Designing a minibinder for an Entamoeba Rho family GTPase

The target is a Rho family GTPase from Entamoeba.

Target sequence: MTKKESISQINIVVLGDSKAGKTALLITYRDGKFPRDYIPIMFDGVELDKTYREKEYHVVIKDCSGMEDYECLRKSLYMDANFFVICYSIDKPDSLKRVESTWVPEIQHQNSNAPIILVGTKKDLRKKKNRQETIEEEEGYDVARRIKNGFYTEISALNEEGITELFNGVFEMFRAQEKPKKNKKEKCIIC

Starting minibinder: SAEARERDAELVLDFAPWFRRNLAHQSGDDPDAVPLSPEMAEVARIYEALFERARRELAELRRQQ

Here is the predicted structure of the unmutated complex.
């Protein structure tokens, strides 16, 4: 009966402009490799089971960027989210501006306490461009510092970089929020 | 198992630099930085304790090798 509570669910809402790399991120996370052949135009999320540090998690990720006609559902998903992931593309400064002007206010109106992880996508373009046209990592950190409970990381879905680290960070922060205070009966020091 | 505990300690310690870098400006060097919520500040304290425990466990496991 009570053993079914051994699987914790993590609800993640993903936001960001179209073409900010949300779908490539999610498919690469789901499949463990970049989708070389085709990235779907319409992709509303992933749901999968993951084991992290000997514990099993049911991860539910919803892309809420295209839910303008479903306000009640979107608000419900925001309220239930354990984490928000906001993607912007490092070669598109307006997508970073919309993080602060659009995405963060919309989130925090409904859920002011869940961590928001700002993700600079397509970091492979920084090397190829070698130019001022890409947003530098420190600017992403500066934006995240202005966000209540904001965190920053960068990924390249194409190069399969940063995605495992992003979600390992989610698992770690969830474990800290989920666990009651340690008591004297716990034997595993890191659990 | 000892292998699982070592891997867990390594994963926790791999998380530390990213977590600390994101929190580095809480010391007040950036006047535009938003303070952590009380709940997230508690998470930060939990993580510093967890990082220390992971360091000790890894050292102990490697002494046994």
């Amino acid at each position: 009966m009570t053993k079914k509570e051994s699987i914790s669910q993590i609800n993640i809402v993903v936001l960001g402009d179209s073409k900010a790399g949300k779908t490539a991120l999610l498919i690469t996370y789901r499949d463990g490799k970049f989708p070389r052949d085709y990235i779907p135009i319409m992709f509303d999320g992933v749901e999968l089971d993951k084991t992290y540090r000997e514990k099993e998690y049911h991860v539910v990720i919803k892309d809420c960027s295209g839910m303008e006609d479903y306000e009640c559902l979107r608000k419900s998903l925001y309220m239930d989210a354990n984490f928000f992931v906001i993607c912007y593309s490092i070669d598109k400064p307006d997508s970073l501006k919309r993080v602060e002007s659009t995405w963060v206010p919309e989130i925090q109106h409904q859920n002011s306490n869940a961590p928001i992880i700002l993700v600079g996508t397509k970091k492979d373009l920084r090397k190829k461009k070698n130019r001022q046209e890409t947003i530098e990592e420190e600017e992403g950190y500066d934006v995240a510092r202005r966000i209540k409970n904001g965190f920053y990381t960068e990924i390249s879905a194409l190069n399969e970089e940063g995605i495992t680290e992003l979600f390992n960070g989610v698992f770690e922060m969830f474990r800290a929020q989920e666990k009651p205070k340690k008591n004297k009966k716990e034997k595993c020091i890191i659990c | 198992s000892a292998e699982a505990r070592e891997r867990d300690a390594e994963l926790v310690l791999d998380f530390a630099p990213w977590f600390r870098r994101n929190l580095a400006h809480q010391s007040g060097d950036d006047p535009d930085a938003v303070p952590l919520s009380p709940e997230m500040a508690e998470v930060a304290r939990i993580y510093e304790a967890l990082f220390e425990r992971a360091r000790r466990e890894l050292a102990e496991l490697r002494r046994q090798q």

Every structure and binding effect described here is computed rather than measured.

1. Problem: The binder's E57, in helix 2, has no steady contact with the target. What does reversing its charge with E57R do? Solution: The design ranks about the same. R57 finds no lasting partner either, which probably explains why the charge matters so little. The starting design stays.

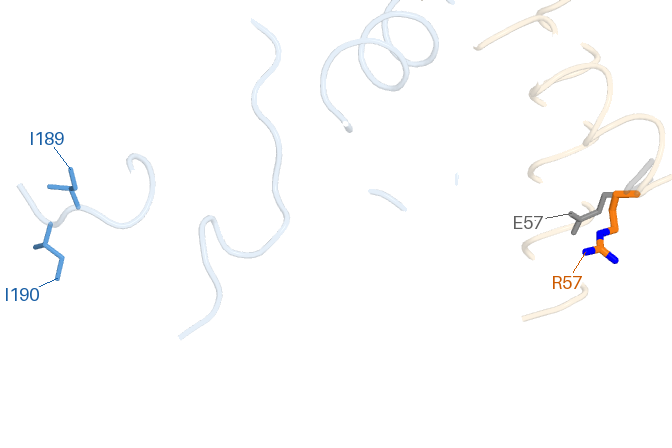
E57R with target I189 and I190, showing the old side chain in gray, the new one in orange and target residues in blue. Each close-up shows one of several predicted models, with close polar atoms joined by dashes; the discussion ignores those that don't recur across predictions.

2. Problem: N22, in binder helix 1, rests against target Y141 and F151 and hydrogen bonds to the backbone of Y152. How does N22M fare? Solution: It ranks worse and is dropped. Methionine touches target Y141, A144, R145 and F151, but the bond to Y152 is gone, as is the one binder W18 makes to that backbone. The added packing apparently cannot replace those bonds.

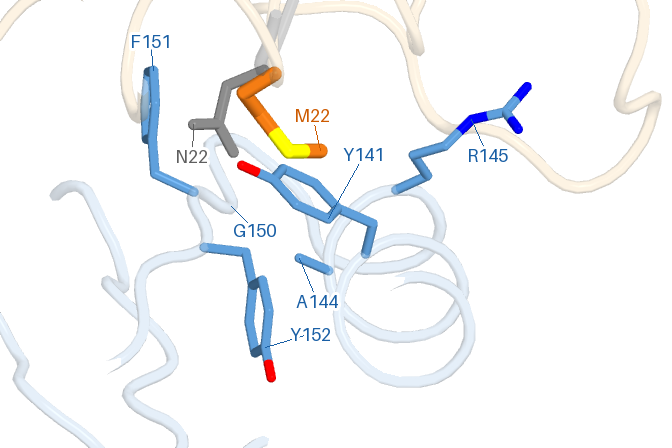
N22M with target Y141, A144, R145, F151 and Y152.

3. Problem: V12, in binder helix 1, leans on target R53. What happens when V12A shortens it? Solution: The modelled interface deteriorates, so valine stays. Alanine hardly reaches R53, and although binder D8 gains a salt bridge to that arginine, binder W18 loses its bond to target Y152. Valine's bulk probably helps seat the helix.

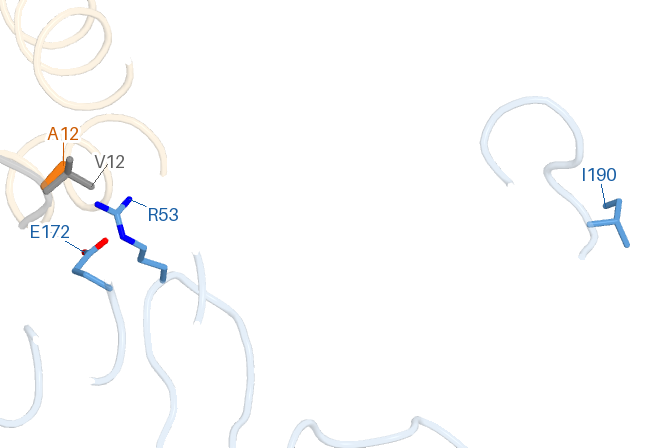
V12A with target R53, E172 and I190.

4. Problem: N22L puts a nonpolar side chain of similar size where the binder's asparagine meets target Y141, F151 and the Y152 backbone. What follows? Solution: The substitution is predicted to be harmful and is not kept. The binder shifts, leaving L22 without steady contact. Leucine's side chain cannot hydrogen bond, which again suggests that the amide matters.

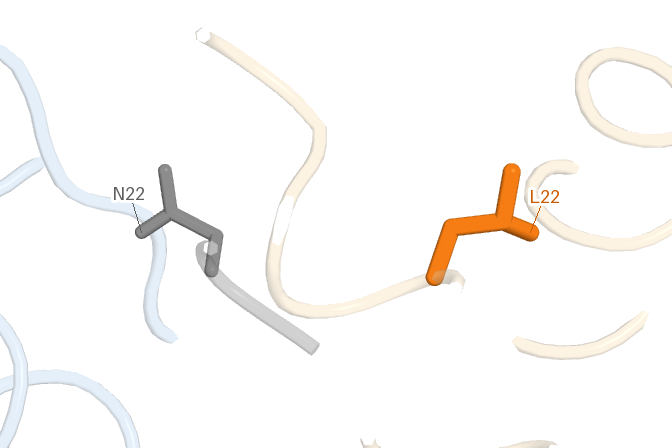
N22L, with the old binder laid onto the new pose and no target residue near enough to draw.

5. Problem: V34, in the binder's loop, makes a backbone-to-backbone hydrogen bond with target R145 and lies against R146 and K148. How does V34E do beside these basic residues? Solution: It ranks far worse and is discarded. The pose moves, E34 has no steady partner, and binder H25 loses R145. Valine likely suits the nonpolar stems of the target side chains while positioning the backbone, a job that opposite charge alone does not do.

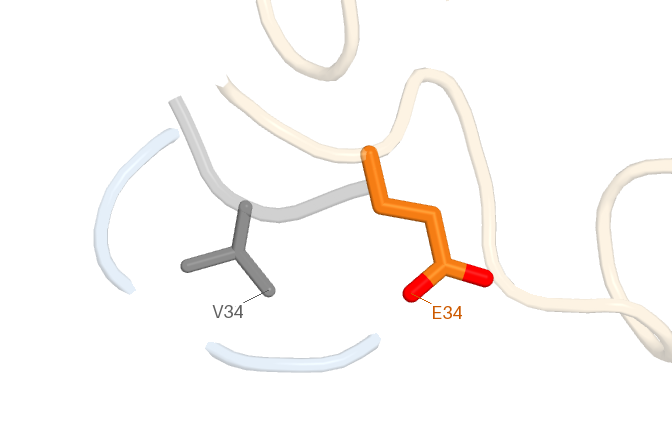
V34E, with the old binder overlaid on the new pose and no target residue within drawing range.

6. Problem: E39, in binder helix 2, makes no consistent target contact. Does E39L change anything? Solution: It is predicted to be harmless but brings no gain, so E39 remains. Leucine only grazes target Q177, probably burying too little surface to matter.

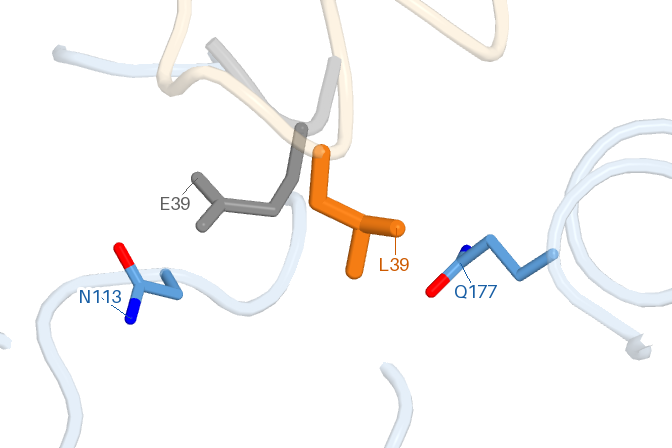
E39L with target N113 and Q177.

7. Problem: D30, in the binder's loop, forms a salt bridge with target R145 but sits near the like-charged D142. What does D30R do? Solution: The ranking is essentially unchanged, and the substitution is left out. R30 pairs with D142 and lies against R145, now the like-charged neighbor. One attraction and one repulsion seem to be traded for another of each.

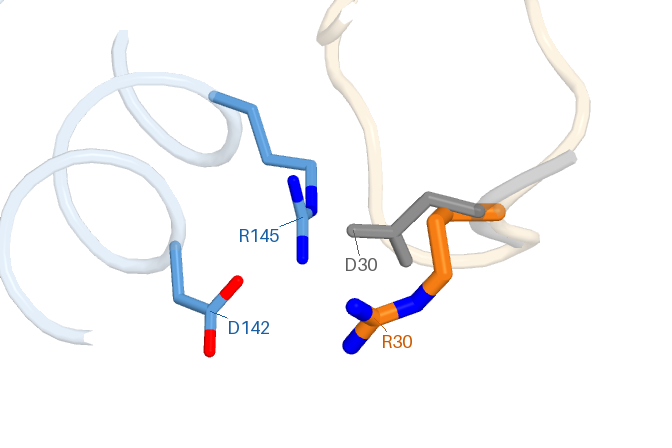
D30R with target D142 and R145.

8. Problem: The binder's E39 still lacks a steady partner. How does a positive charge, E39K, compare? Solution: The modelled interface is about as good as before, and the starting design stands. Lysine touches and hydrogen bonds to target Q177, while binder H25 and D30 lose their polar links to target R145. The gain and losses may cancel.

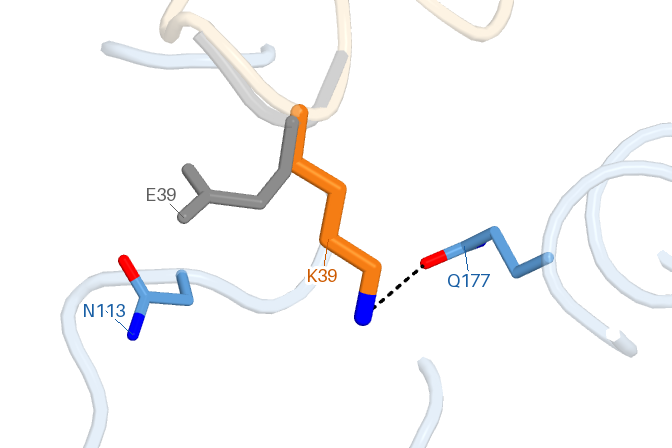
E39K with target N113 and Q177.

9. Problem: F19, in binder helix 1, sits against target F151. What is the effect of F19K? Solution: It is predicted to destabilize the complex greatly and is rejected. The binder can no longer be placed reliably, so there are no new contacts to interpret. A likely cause is the cost of putting a charge where two aromatic side chains meet.

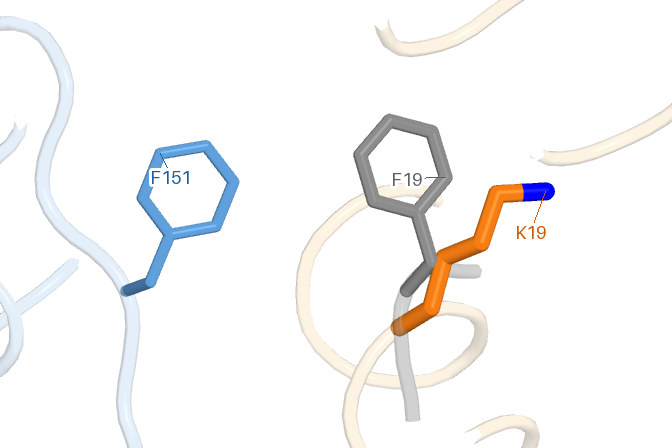
F19K with target F151.

10. Problem: N22Q keeps the binder's amide but lengthens the side chain that meets target Y141, F151 and the Y152 backbone. What does one more carbon do? Solution: The design ranks far worse, so N22 stays. No trustworthy pose emerges. Together with methionine and leucine, this suggests that the site needs both a hydrogen-bonding group and asparagine's particular reach.

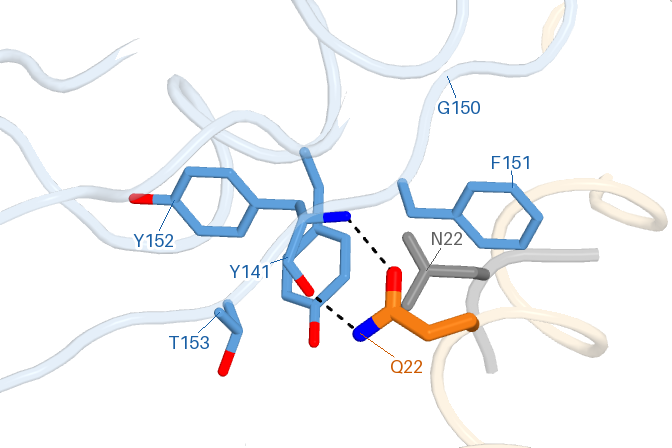
N22Q with target Y141, G150, F151, Y152 and T153.

11. Problem: S37, in the binder's loop, hydrogen bonds to target N149 through both backbone and side chain. How does S37N fare? Solution: It is predicted to be harmful, and serine is retained. Asparagine keeps a side-chain bond to N149, but the backbone bond disappears, and binder N22 loses its packing against target Y141. The smaller serine probably lets the loop approach more closely.

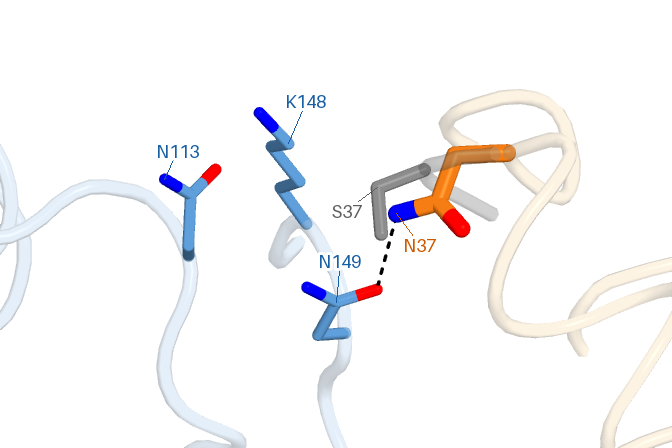
S37N with target N113, K148 and N149.

12. Problem: Q26, in binder helix 1, has no lasting contact with the target. What comes of Q26R? Solution: The modelled interface improves, making this the best design so far. R26 lies along target R145 and hydrogen bonds to the backbones of I147 and G150. Arginine is long and rich in donors for backbone carbonyls, and these bonds seem to outweigh the polar links that binder H25 and D30 lose with R145.

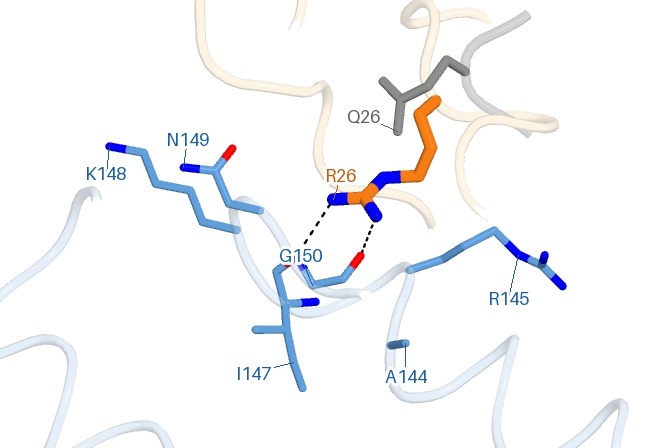
Q26R with target R145, I147, G150 and their neighbors.

13. Problem: With R26 in place, the binder's D30 no longer touches the target steadily. What does removing its charge with D30N do? Solution: It ranks better and is carried forward with Q26R. N30 rests on target R145. Elsewhere, binder H25 bonds to target E138 and touches Y141, and binder R7 forms a salt bridge with target E54. A neutral residue may suit a spot near both D142 and R145, where either charge meets a repelling neighbor, although the D30R comparison comes from a design without R26.

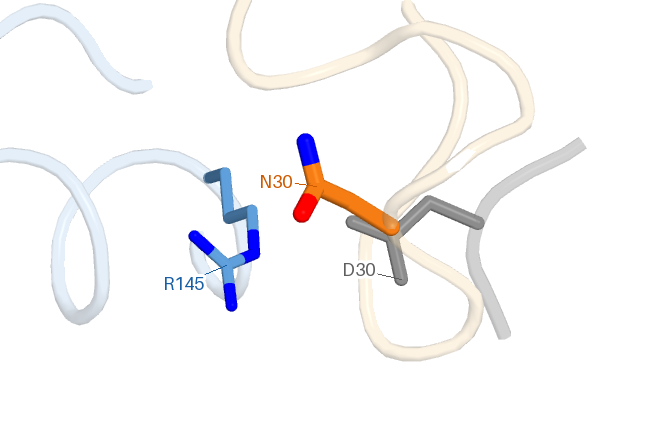
D30N with target R145.

14. Problem: I46, in binder helix 2, only brushes target A176. Does trimming it with I46V matter? Solution: The result is about level with the best design so far, which keeps I46. Valine makes no steady contact, and such a faint touch was presumably worth little in this design.

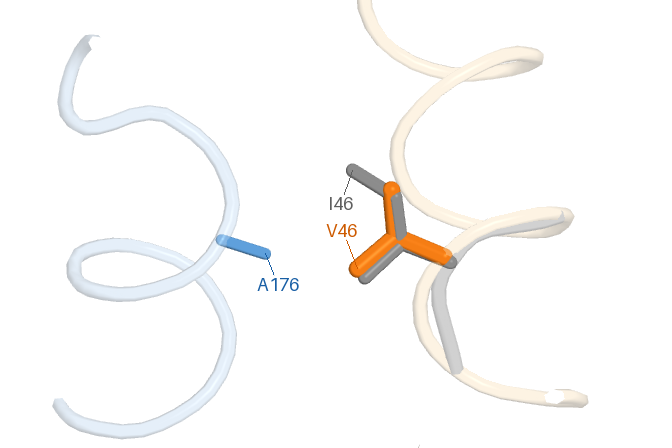
I46V with target A176.

15. Problem: The binder's R26 runs along target R145 and bonds to the I147 and G150 backbones. How does the shorter polar side chain of R26N compare? Solution: The modelled interface deteriorates sharply, so R26 stays. Asparagine scarcely reaches R145 and G150, and the backbone bonds are lost. As with the original glutamine, being polar seems insufficient without arginine's length and charged tip.

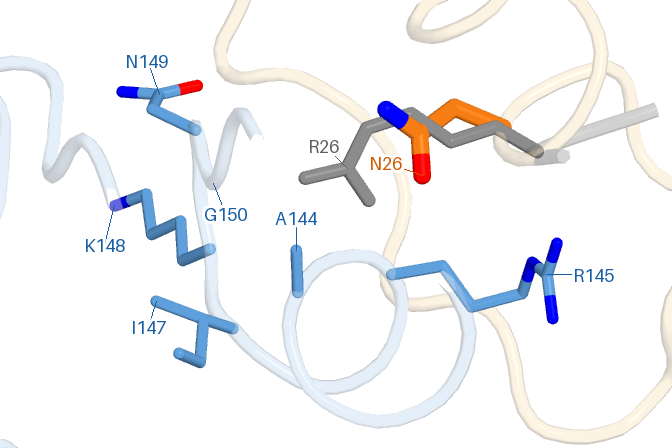
R26N with target R145, I147, G150 and their neighbors.

16. Problem: Y47, in binder helix 2, hydrogen bonds to the side chain and backbone of target E172 and touches both E172 and A176. What does Y47L do? Solution: It is predicted to stabilize the complex and joins Q26R and D30N. L47 keeps only the A176 contact, but binder M40 now meets target M173, and binder I46 settles against A176. The smaller side chain may let helix 2 fit this nonpolar patch better, repaying the lost hydrogen bonds.

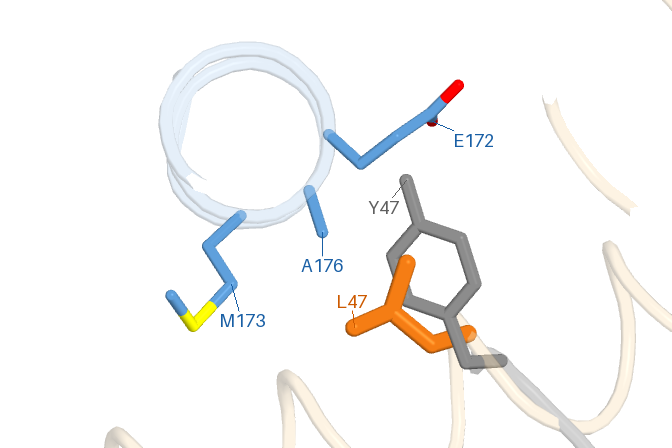
Y47L with target E172, M173 and A176.

17. Problem: The binder's F19 now contacts both F151 and M173 on the target. What happens with the small, polar replacement F19T? Solution: It ranks worse than the best design so far and is dropped. T19 has no steady partner, and contacts rearrange along helix 1, with binder R7 losing target E54. Threonine is probably too small to cover this hydrophobic surface.

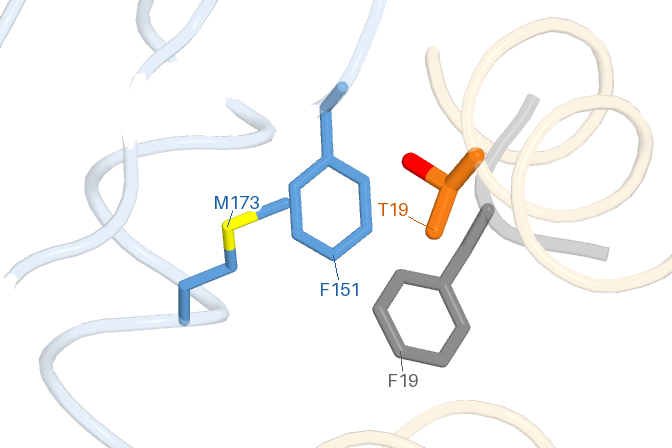
F19T with target F151 and M173.

The best design overall carries Q26R, D30N and Y47L. It ranks far better than the start, and its interface is predicted with confidence.

Final minibinder: SAEARERDAELVLDFAPWFRRNLAHRSGDNPDAVPLSPEMAEVARILEALFERARRELAELRRQQ

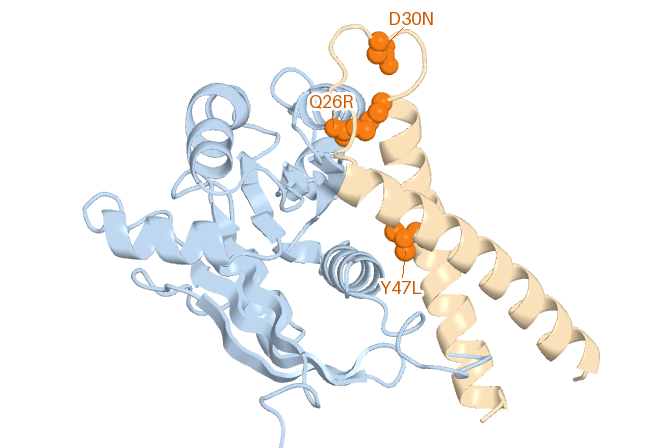
The whole final complex, with the target in pale blue, the binder in pale orange and the side chains that differ from the start as orange spheres.

For this target, the predictions favor a hydrophobic center on its F151 and M173, covered by the binder's W18, F19 and M40. Of these, only F19 is varied here, and its aromatic ring outranks both lysine and threonine. Along helix 1, V12 suits target R53 better than alanine does. On helix 2, leucine is preferred to tyrosine at 47, joining binder V43 and I46 around target A176.

Around that center, the predictions favor hydrogen bonds to the target's backbone from side chains of matching length: asparagine at binder position 22 for Y152, and arginine at 26 for I147 and G150. In the binder's loop, they favor neutral N30 beside target R145, nonpolar V34 against R146 and K148, and small S37 at N149.

The changes to avoid, by these predictions, are placing a charge at binder position 19 or 34, shortening 12, 19 or 26, enlarging 37, and making 22 longer or nonpolar. The substitutions tried at 39, 46 and 57, where the original residue has little or no contact, make little predicted difference.